Student: What chemical problem does this site on the DUF4177 domain-containing protein from Alphaproteobacteria pose for an antibody Fv?

Target: MSLKTGRVFGTVTAAKEHFTLILNGQELKQAFAGDDLADICAIYEDYCAKTGWVLPSSPVSFYPTHDRGPGYTTRCYGVTFEDGTTGNFSLEKALRAIAA

Starting Fv: VH: QVQLVQSGAEVKKPGASVKVSCRASGYNFSLSQVHWVRQAPGQGLEWMGWSLAAADKTNYTQKFQGRVTLTTDTSINTAYMELSRLRPDDTAVYYCARRDHRPPDIQWLDPWGQGTLVTVSS VL: QSVLTQPPSASGSPGQSVTISCTGTSNYNLRYLLVSWYQHHPGKAPKLMIYEDSKRASGVPDRFSGSKSGNTASLTVSGLQAEDEADYYCNSLADGGHFVFGGGTKLTVL

Structure prediction before any mutation:
């Protein structure tokens, strides 16, 4: 599996392991930078394109956060957009969509 | 409660156009996609396309390009599907359905409208 | 013809279990996609039953279950009841956000 940044993984599992370590190693709400930011942004944008998800505006930051729903809380990637709105996404679902 | 309510049944002649409405309530209409799906008699569900008011964007299958127009009116939380140059094989029940605006993880349609029967006959 | 293949019909007696399959192609492989299942009684709105391969939608009885193995998704209806007589559609999201439905399965309760 290859990212638009040029980073290559032998399997979806290898990519998931890599970005799970990145997700768990960063403090909540602390933005990613450098190569990690570039890779995470590439994953998110490809996932949105693959699923026909129209971005509200350009993403400006990514950070660890929680997805909260009825009866669950899950650590995930958060995103803030130019217009100040926020979103999130599941790493595993994004990587599977990219591999499809 | 999240709800989609569609306009009533229509009878049209070949060559005419039909415009089906889908009024939304109970959620932020402009931020969610409205999808259109039809079912001809004896056939399965056929996806037609979607509209997203906040981005002023639409998408539809190549089969319907040039004949389908998807529009929205955010002042009344309503989506419209217009199908032109109707043929008898456009006779179908037309459904609207919501894809929520939550993260791209939402990959299903819920809820659906009650359906609008469009009959095309001479 | 849909790229998602379902049997055109299935049947069972009350109290039995019935499994409906949904299989992709080599070029449309469900292994990497999320599958949803819809129940459709004629004259009513379709109803989401299962999303993300195996999660039940709100208000759906636990006798409905979904699974996926490789390129085949399955909907199982256990403890079959007369009201389960309906058409069932599998569905996935194709590249670019286009929904693709299976051809549908007419479930008959004998």
């Amino acid at each position: 599996m290859s990212l638009k940044t040029g980073r290559v993984f032998g399997t979806v599992t290898a990519a998931k392991e890599h970005f799970t370590l990145i997700l768990n190693g960063q403090e909540l709400k602390q933005a990613f930078a450098g190569d990690d930011l570039a890779d995470i942004c590439a994953i998110y944008e490809d996932y949105c394109a693959k699923t026909g998800w129209v971005l509200p505006s350009s993403p400006v930051s990514f950070y660890p956060t929680h997805d909260r729903g009825p009866g669950y809380t899950t650590r995930c990637y958060g995103v803030t957009f130019e217009d100040g709105t926020t979103g999130n996404f599941s790493l595993e679902k994004a990587l599977r969509a990219i591999a499809a | 409660q999240v709800q989609l309510v569609q306009s009533g049944a229509e009878v049209k002649k070949p060559g005419a156009s039909v415009k089906v409405s889908c009024r939304a309530s109970g959620y932020n209409f402009s931020l969610s996609q409205v999808h259109w799906v039809r079912q001809a008699p004896g056939q399965g569900l056929e996806w037609m396309g979607w509209s997203l008011a906040a981005a002023d964007k639409t998408n539809y299958t190549q089969k319907f390009q040039g004949r389908v127009t998807l529009t929205t009116d955010t002042s009344i939380n309503t989506a419209y599907m217009e199908l032109s140059r109707l043929r008898p094989d456009d006779t179908a029940v037309y459904y609207c359905a919501r894809r929520d605006h939550r993260p791209p993880d939402i990959q299903w349609l819920d809820p659906w409208g009650q359906g609008t029967l469009v009959t095309v006959s001479s | 013809q849909s790229v998602l293949t379902q049997p055109p019909s299935a049947s069972g007696s009350p109290g039995q279990s019935v499994t409906i399959s949904c299989t992709g192609t080599s070029n449309y492989n469900l292994r990497y996609l999320l599958v949803s299942w819809y129940q459709h009684h004629p004259g009513k709105a379709p109803k989401l039953m299962i999303y993300e391969d195996s999660k039940r939608a709100s208000g759906v009885p636990d006798r409905f279950s979904g699974s996926k193995s490789g390129n085949t998704a399955s909907l199982t209806v256990s403890g079959l009841q007369a009201e389960d007589e309906a058409d069932y559609y599998c569905n996935s999201l194709a590249d670019g956000g286009h929904f693709v439905f299976g051809g549908g399965t007419k479930l008959t309760v004998l």

Tutor: The binder must cover aromatic side chains, satisfy exposed backbone groups and accommodate the positive charges of target Lys93 and Arg96. All structures here are modelled, so every effect on binding is a prediction rather than a measurement. Binder residues are marked heavy or light and numbered sequentially along each chain.

Student: With the start as the parent sequence, what do light Y32V and E52A do?

Tutor: They are predicted to weaken binding greatly. In the parent sequence, light Tyr32 rests against target Ala99 and Ala100, while light Glu52 forms a salt bridge with target Lys93. The mutant cannot be placed reliably, plausibly because both ring and charge are gone.

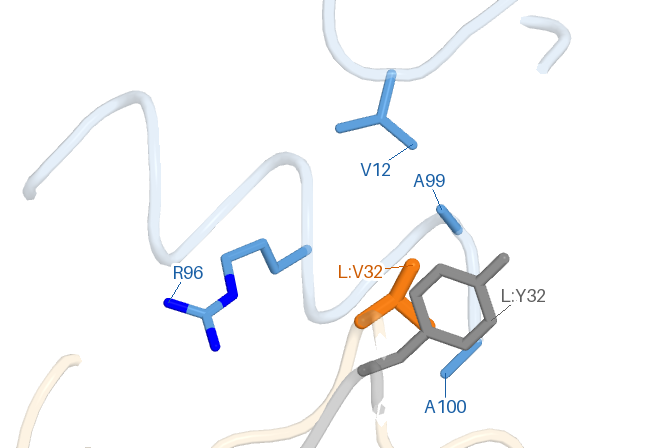
Light Y32V is shown with the old side chain gray, the new one orange, and target Val12, Arg96, Ala99 and Ala100 blue. Here and below, any dashes link polar atoms that lie close in one sampled model; a bond that most other predictions lack is treated as absent in the text.

Student: And heavy D105N with light G96L?

Tutor: This pair is expected to hurt badly. Heavy Asp105 in CDR-H3 normally hydrogen-bonds to target Tyr47 and the Ser90 backbone, beside Lys93; light Gly96 bonds backbone to backbone with target Lys50. No dependable arrangement emerges, perhaps through lost charge or a crowded loop.

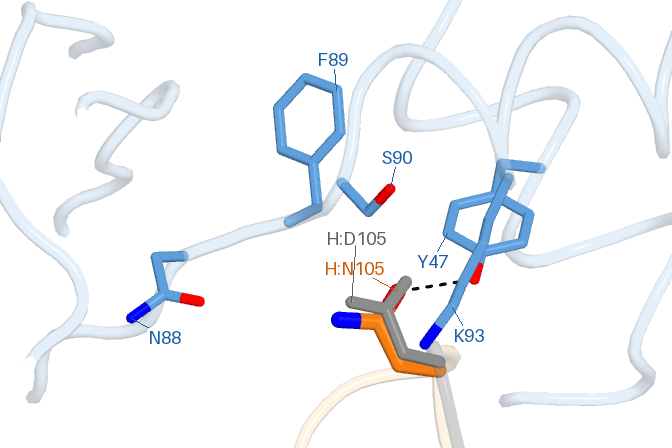
Heavy D105N appears beside target Tyr47, Ser90 and Lys93.

Student: What about light Y32R and G97S?

Tutor: The modelled interface deteriorates sharply. Light Arg32 leaves the target alanines for Arg96, possibly bringing like charges together. Light Ser97 in CDR-L3 gains contact with target Gly52, without rescuing the mutant.

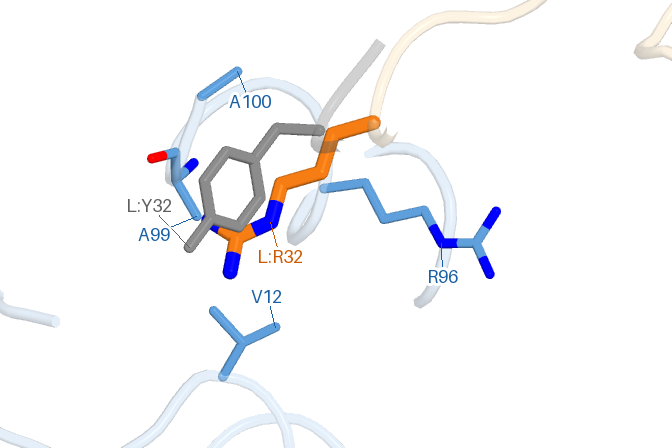
Light Y32R is drawn with target Arg96, Ala99 and Ala100.

Student: How do heavy R99N and light G97H fare?

Tutor: They are computed to be highly unfavorable. Heavy Arg99 ordinarily reaches the target Thr51 backbone and lies against Trp53. Asparagine may be too short for that, although the mutant's placement is uncertain and histidine could also contribute.

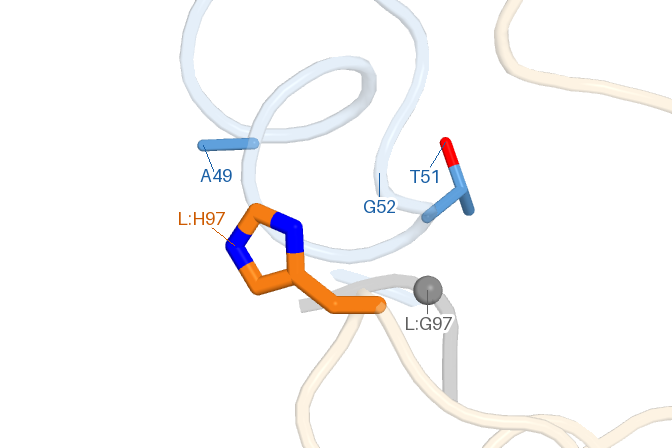
Light G97H is overlaid on the parent sequence's pose near target Ala49, Thr51 and Gly52.

Student: And heavy R99H with R102K?

Tutor: These are predicted to impair binding. Heavy His99 keeps neither of arginine's contacts, and heavy Lys102 only skims the target. Heavy Pro104 also loses target Cys48. Shorter reach at heavy 99 is a likely contributor.

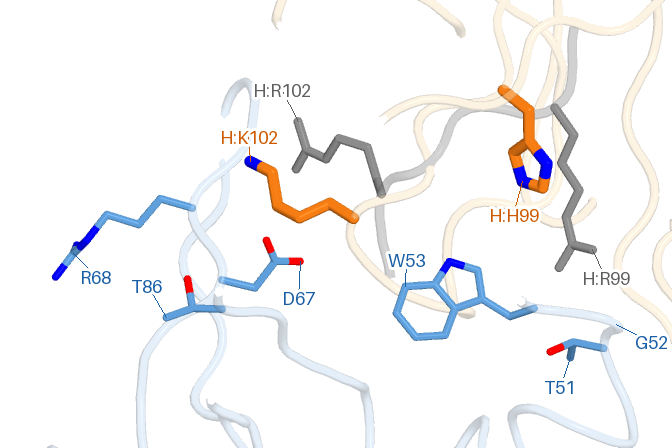
Heavy R102K and R99H appear with target Thr51, Gly52 and Trp53.

Student: What happens with light R31K and G97R?

Tutor: Binding is predicted to weaken severely. Both original residues only brush the target, and the mutant has no trustworthy placement, so contacts do not explain this. The loop may need glycine's small size or flexibility.

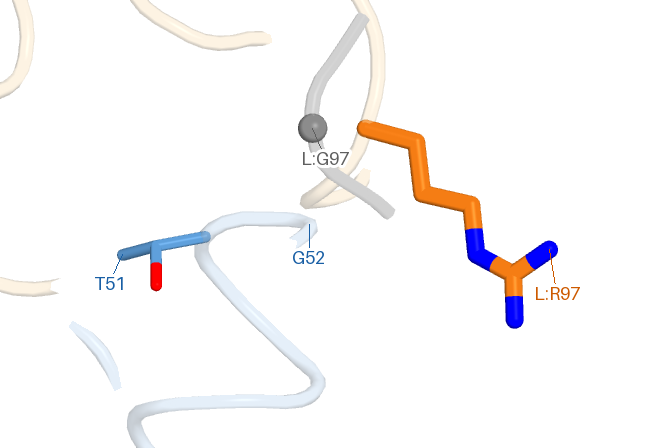
Light G97R is shown near target Thr51 and Gly52.

Student: And light R31G with Y32F?

Tutor: The modelled interface improves, and this becomes the parent sequence. In CDR-L1, light Gly31 gains a backbone hydrogen bond to target Arg96, while light Phe32 keeps the alanine contacts without tyrosine's hydroxyl. Removing a positive charge near that target arginine may help, but neither change is isolated.

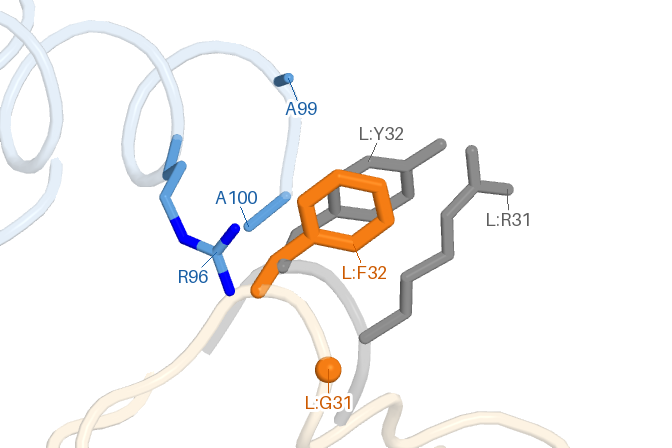
Light Y32F and R31G appear beside target Arg96, Ala99 and Ala100.

Student: What do heavy D100S and light F32R do?

Tutor: They are expected to hurt. Heavy 100 stays marginal to target Trp53, and light Arg32 still meets target Ala99 and Ala100. The contacts explain little, though a cation may suit this patch less than a ring does.

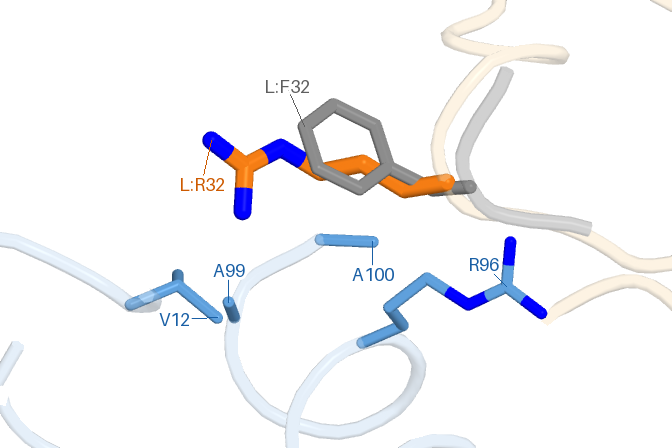
Light F32R is drawn with target Val12, Arg96, Ala99 and Ala100.

Student: How about heavy Q33Y and P104L?

Tutor: Together they are computed to be very unfavorable. Heavy Tyr33 preserves the hydrogen bond to the target Gly52 backbone and adds contact with Trp53. Heavy Leu104 retains proline's aromatic neighbours but loses target Cys48. With so much retained, I suspect proline's restraint on the loop matters, though tyrosine could share the blame.

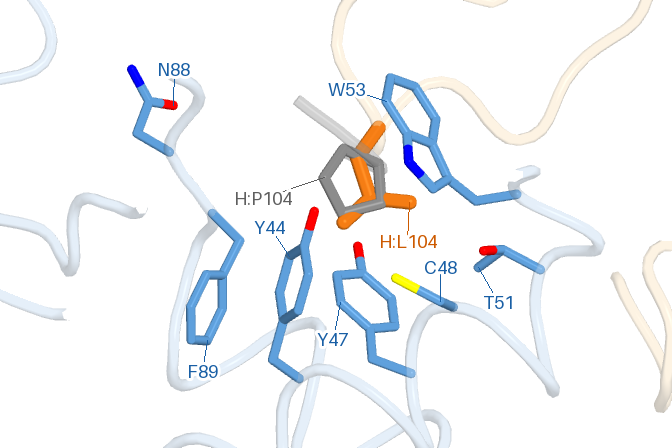
Heavy P104L sits among target Tyr44, Tyr47, Cys48 and Trp53.

Student: And heavy D105L with light G97E?

Tutor: These are predicted to impair binding greatly. Leucine cannot make aspartate's side-chain hydrogen bonds in the region of target Tyr47 and Ser90, and glutamate adds bulk and charge where glycine has neither. Either might explain why the mutant finds no convincing position.

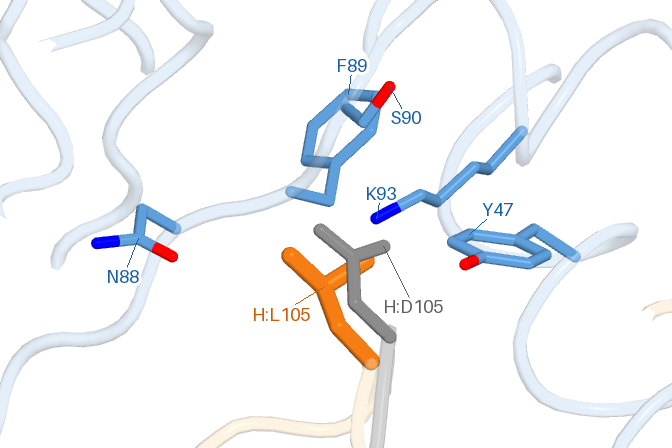
Heavy D105L is overlaid on the parent sequence's pose beside target Tyr47, Phe89, Ser90 and Lys93.

Student: What about heavy N28T and P103T?

Tutor: They are predicted to strengthen binding greatly, giving a new parent sequence. Heavy 103 trades proline's contact with target Asn88 for a backbone hydrogen bond to Trp53. Heavy His101 also gains a backbone bond to target Trp53 and contact with Val54. Replacing proline frees a backbone NH and may let CDR-H3 settle differently. Heavy 28 has no lasting contact either way, but its contribution cannot be excluded.

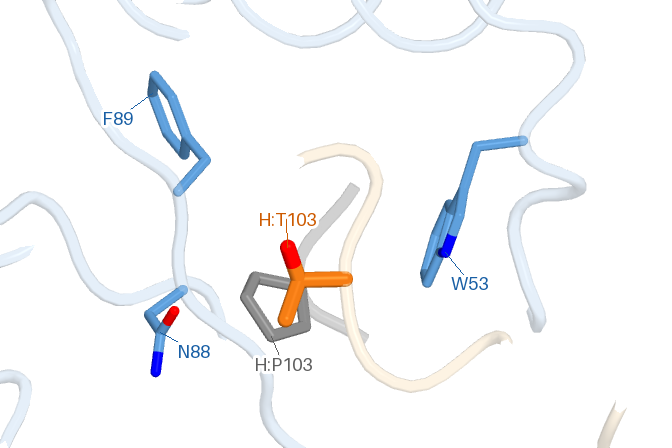
Heavy P103T appears with target Trp53, Asn88 and Phe89.

Student: How do heavy H101Q and R102D compare?

Tutor: Predicted binding is essentially unchanged, so the parent sequence stays. Heavy Gln101 keeps the hydrogen bonds to target Trp53 and Val54, while heavy 102 remains peripheral despite its reversed charge. Those bonds may matter more than histidine's ring.

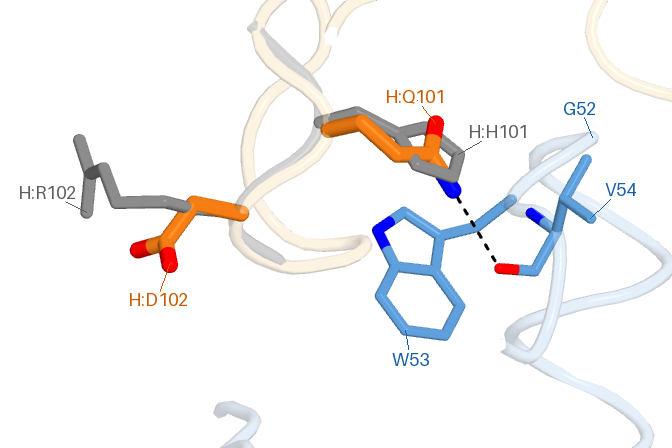
Heavy H101Q and R102D are shown beside target Gly52, Trp53 and Val54.

Student: And light F32H with L34V?

Tutor: The modelled interface deteriorates. Light Phe32 covers target Arg96, Ala99 and Ala100, whereas histidine keeps only Ala100. The shorter light Val34 loses target Lys93, and the backbone bonds from light Gly31 and heavy Thr103 disappear. Reduced nonpolar coverage is a plausible cause.

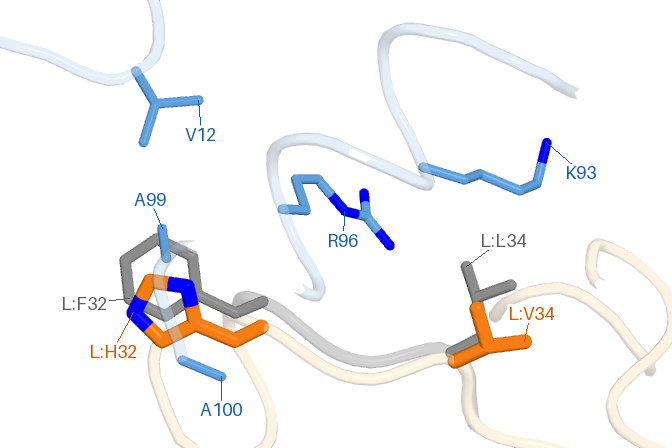
Light F32H and L34V appear with target Lys93, Arg96, Ala99 and Ala100.

Student: What about heavy K57S and light F32W?

Tutor: They are computed to be roughly neutral and are not kept. Light Trp32 extends to target Val12, but heavy Ser57 largely gives up target Val54, and heavy Thr103 loses its backbone bond. Gains and losses may cancel.

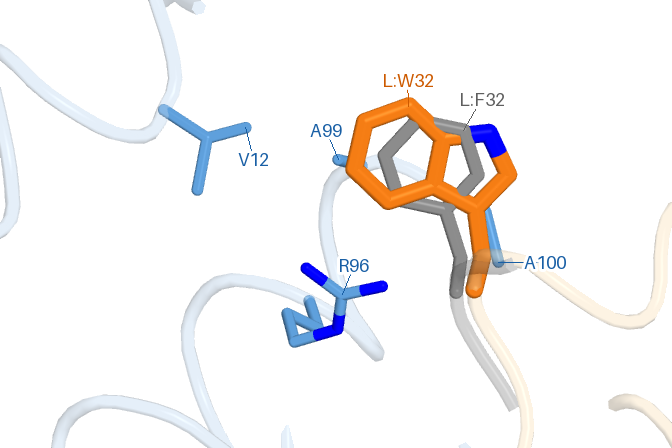
Light F32W is drawn near target Val12, Arg96, Ala99 and Ala100.

Student: What do heavy Q107E and light D95G do?

Tutor: They are expected to hurt substantially. Before and after, they only graze the target, near Thr51 and Lys50 respectively. Yet heavy His101 loses its hydrogen bonds to target Trp53 and Val54, suggesting an indirect effect on loop shape.

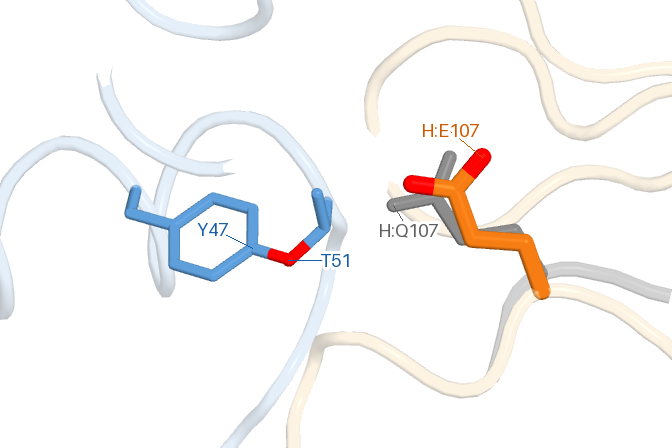
Heavy Q107E appears beside target Tyr47 and Thr51.

Student: And heavy R102Y with light G97R?

Tutor: This mutant is predicted to weaken binding. Heavy Tyr102 reaches target Gly87, but light Arg97 loses glycine's backbone bond to target Lys50. Backbone bonds from heavy His101, heavy Thr103 and light Gly31 also vanish, apparently outweighing a new one between light Gly96 and target Gly52.

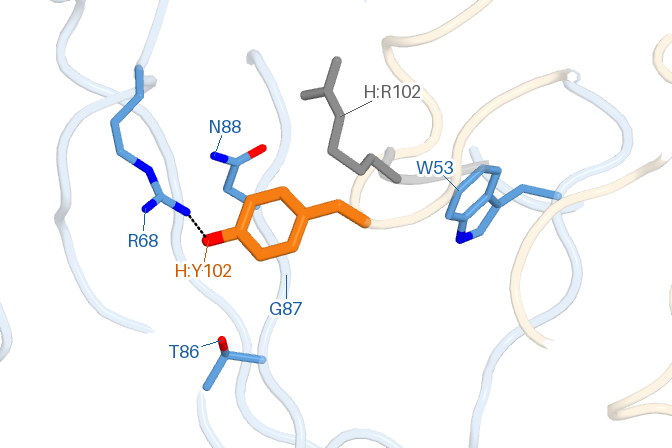
Heavy R102Y is shown with target Trp53, Gly87 and Asn88.

Student: Which design comes out best overall?

Tutor: The one carrying light R31G and Y32F plus heavy N28T and P103T, whose predicted binding is far better than the start's.

Final Fv: VH: QVQLVQSGAEVKKPGASVKVSCRASGYTFSLSQVHWVRQAPGQGLEWMGWSLAAADKTNYTQKFQGRVTLTTDTSINTAYMELSRLRPDDTAVYYCARRDHRTPDIQWLDPWGQGTLVTVSS VL: QSVLTQPPSASGSPGQSVTISCTGTSNYNLGFLLVSWYQHHPGKAPKLMIYEDSKRASGVPDRFSGSKSGNTASLTVSGLQAEDEADYYCNSLADGGHFVFGGGTKLTVL

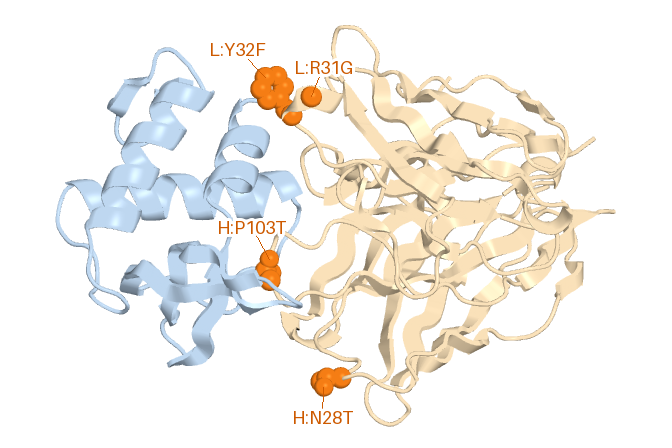
The final complex shows the target pale blue, the binder pale orange and side chains differing from the start as orange spheres.

Student: So what does this target want from a binder?

Tutor: The predictions favor a CDR-H3 that hydrogen-bonds along target Trp53 and Val54, with histidine or glutamine at heavy 101 and threonine at heavy 103. They favor keeping long heavy Arg99 for the target Thr51 backbone, rigid heavy Pro104 against the aromatics, and acidic heavy Asp105 near target Tyr47, Ser90 and Lys93.

On the light chain, they favor Gly31 beside a large, mostly nonpolar ring at 32, with Leu34 and Glu52 meeting target Lys93 through nonpolar contact and opposite charge. They discourage arginine at light 32, replacing light Gly96 or Gly97, and combining heavy Q107E with light D95G. Because the changes come in pairs, each single-position preference remains an inference.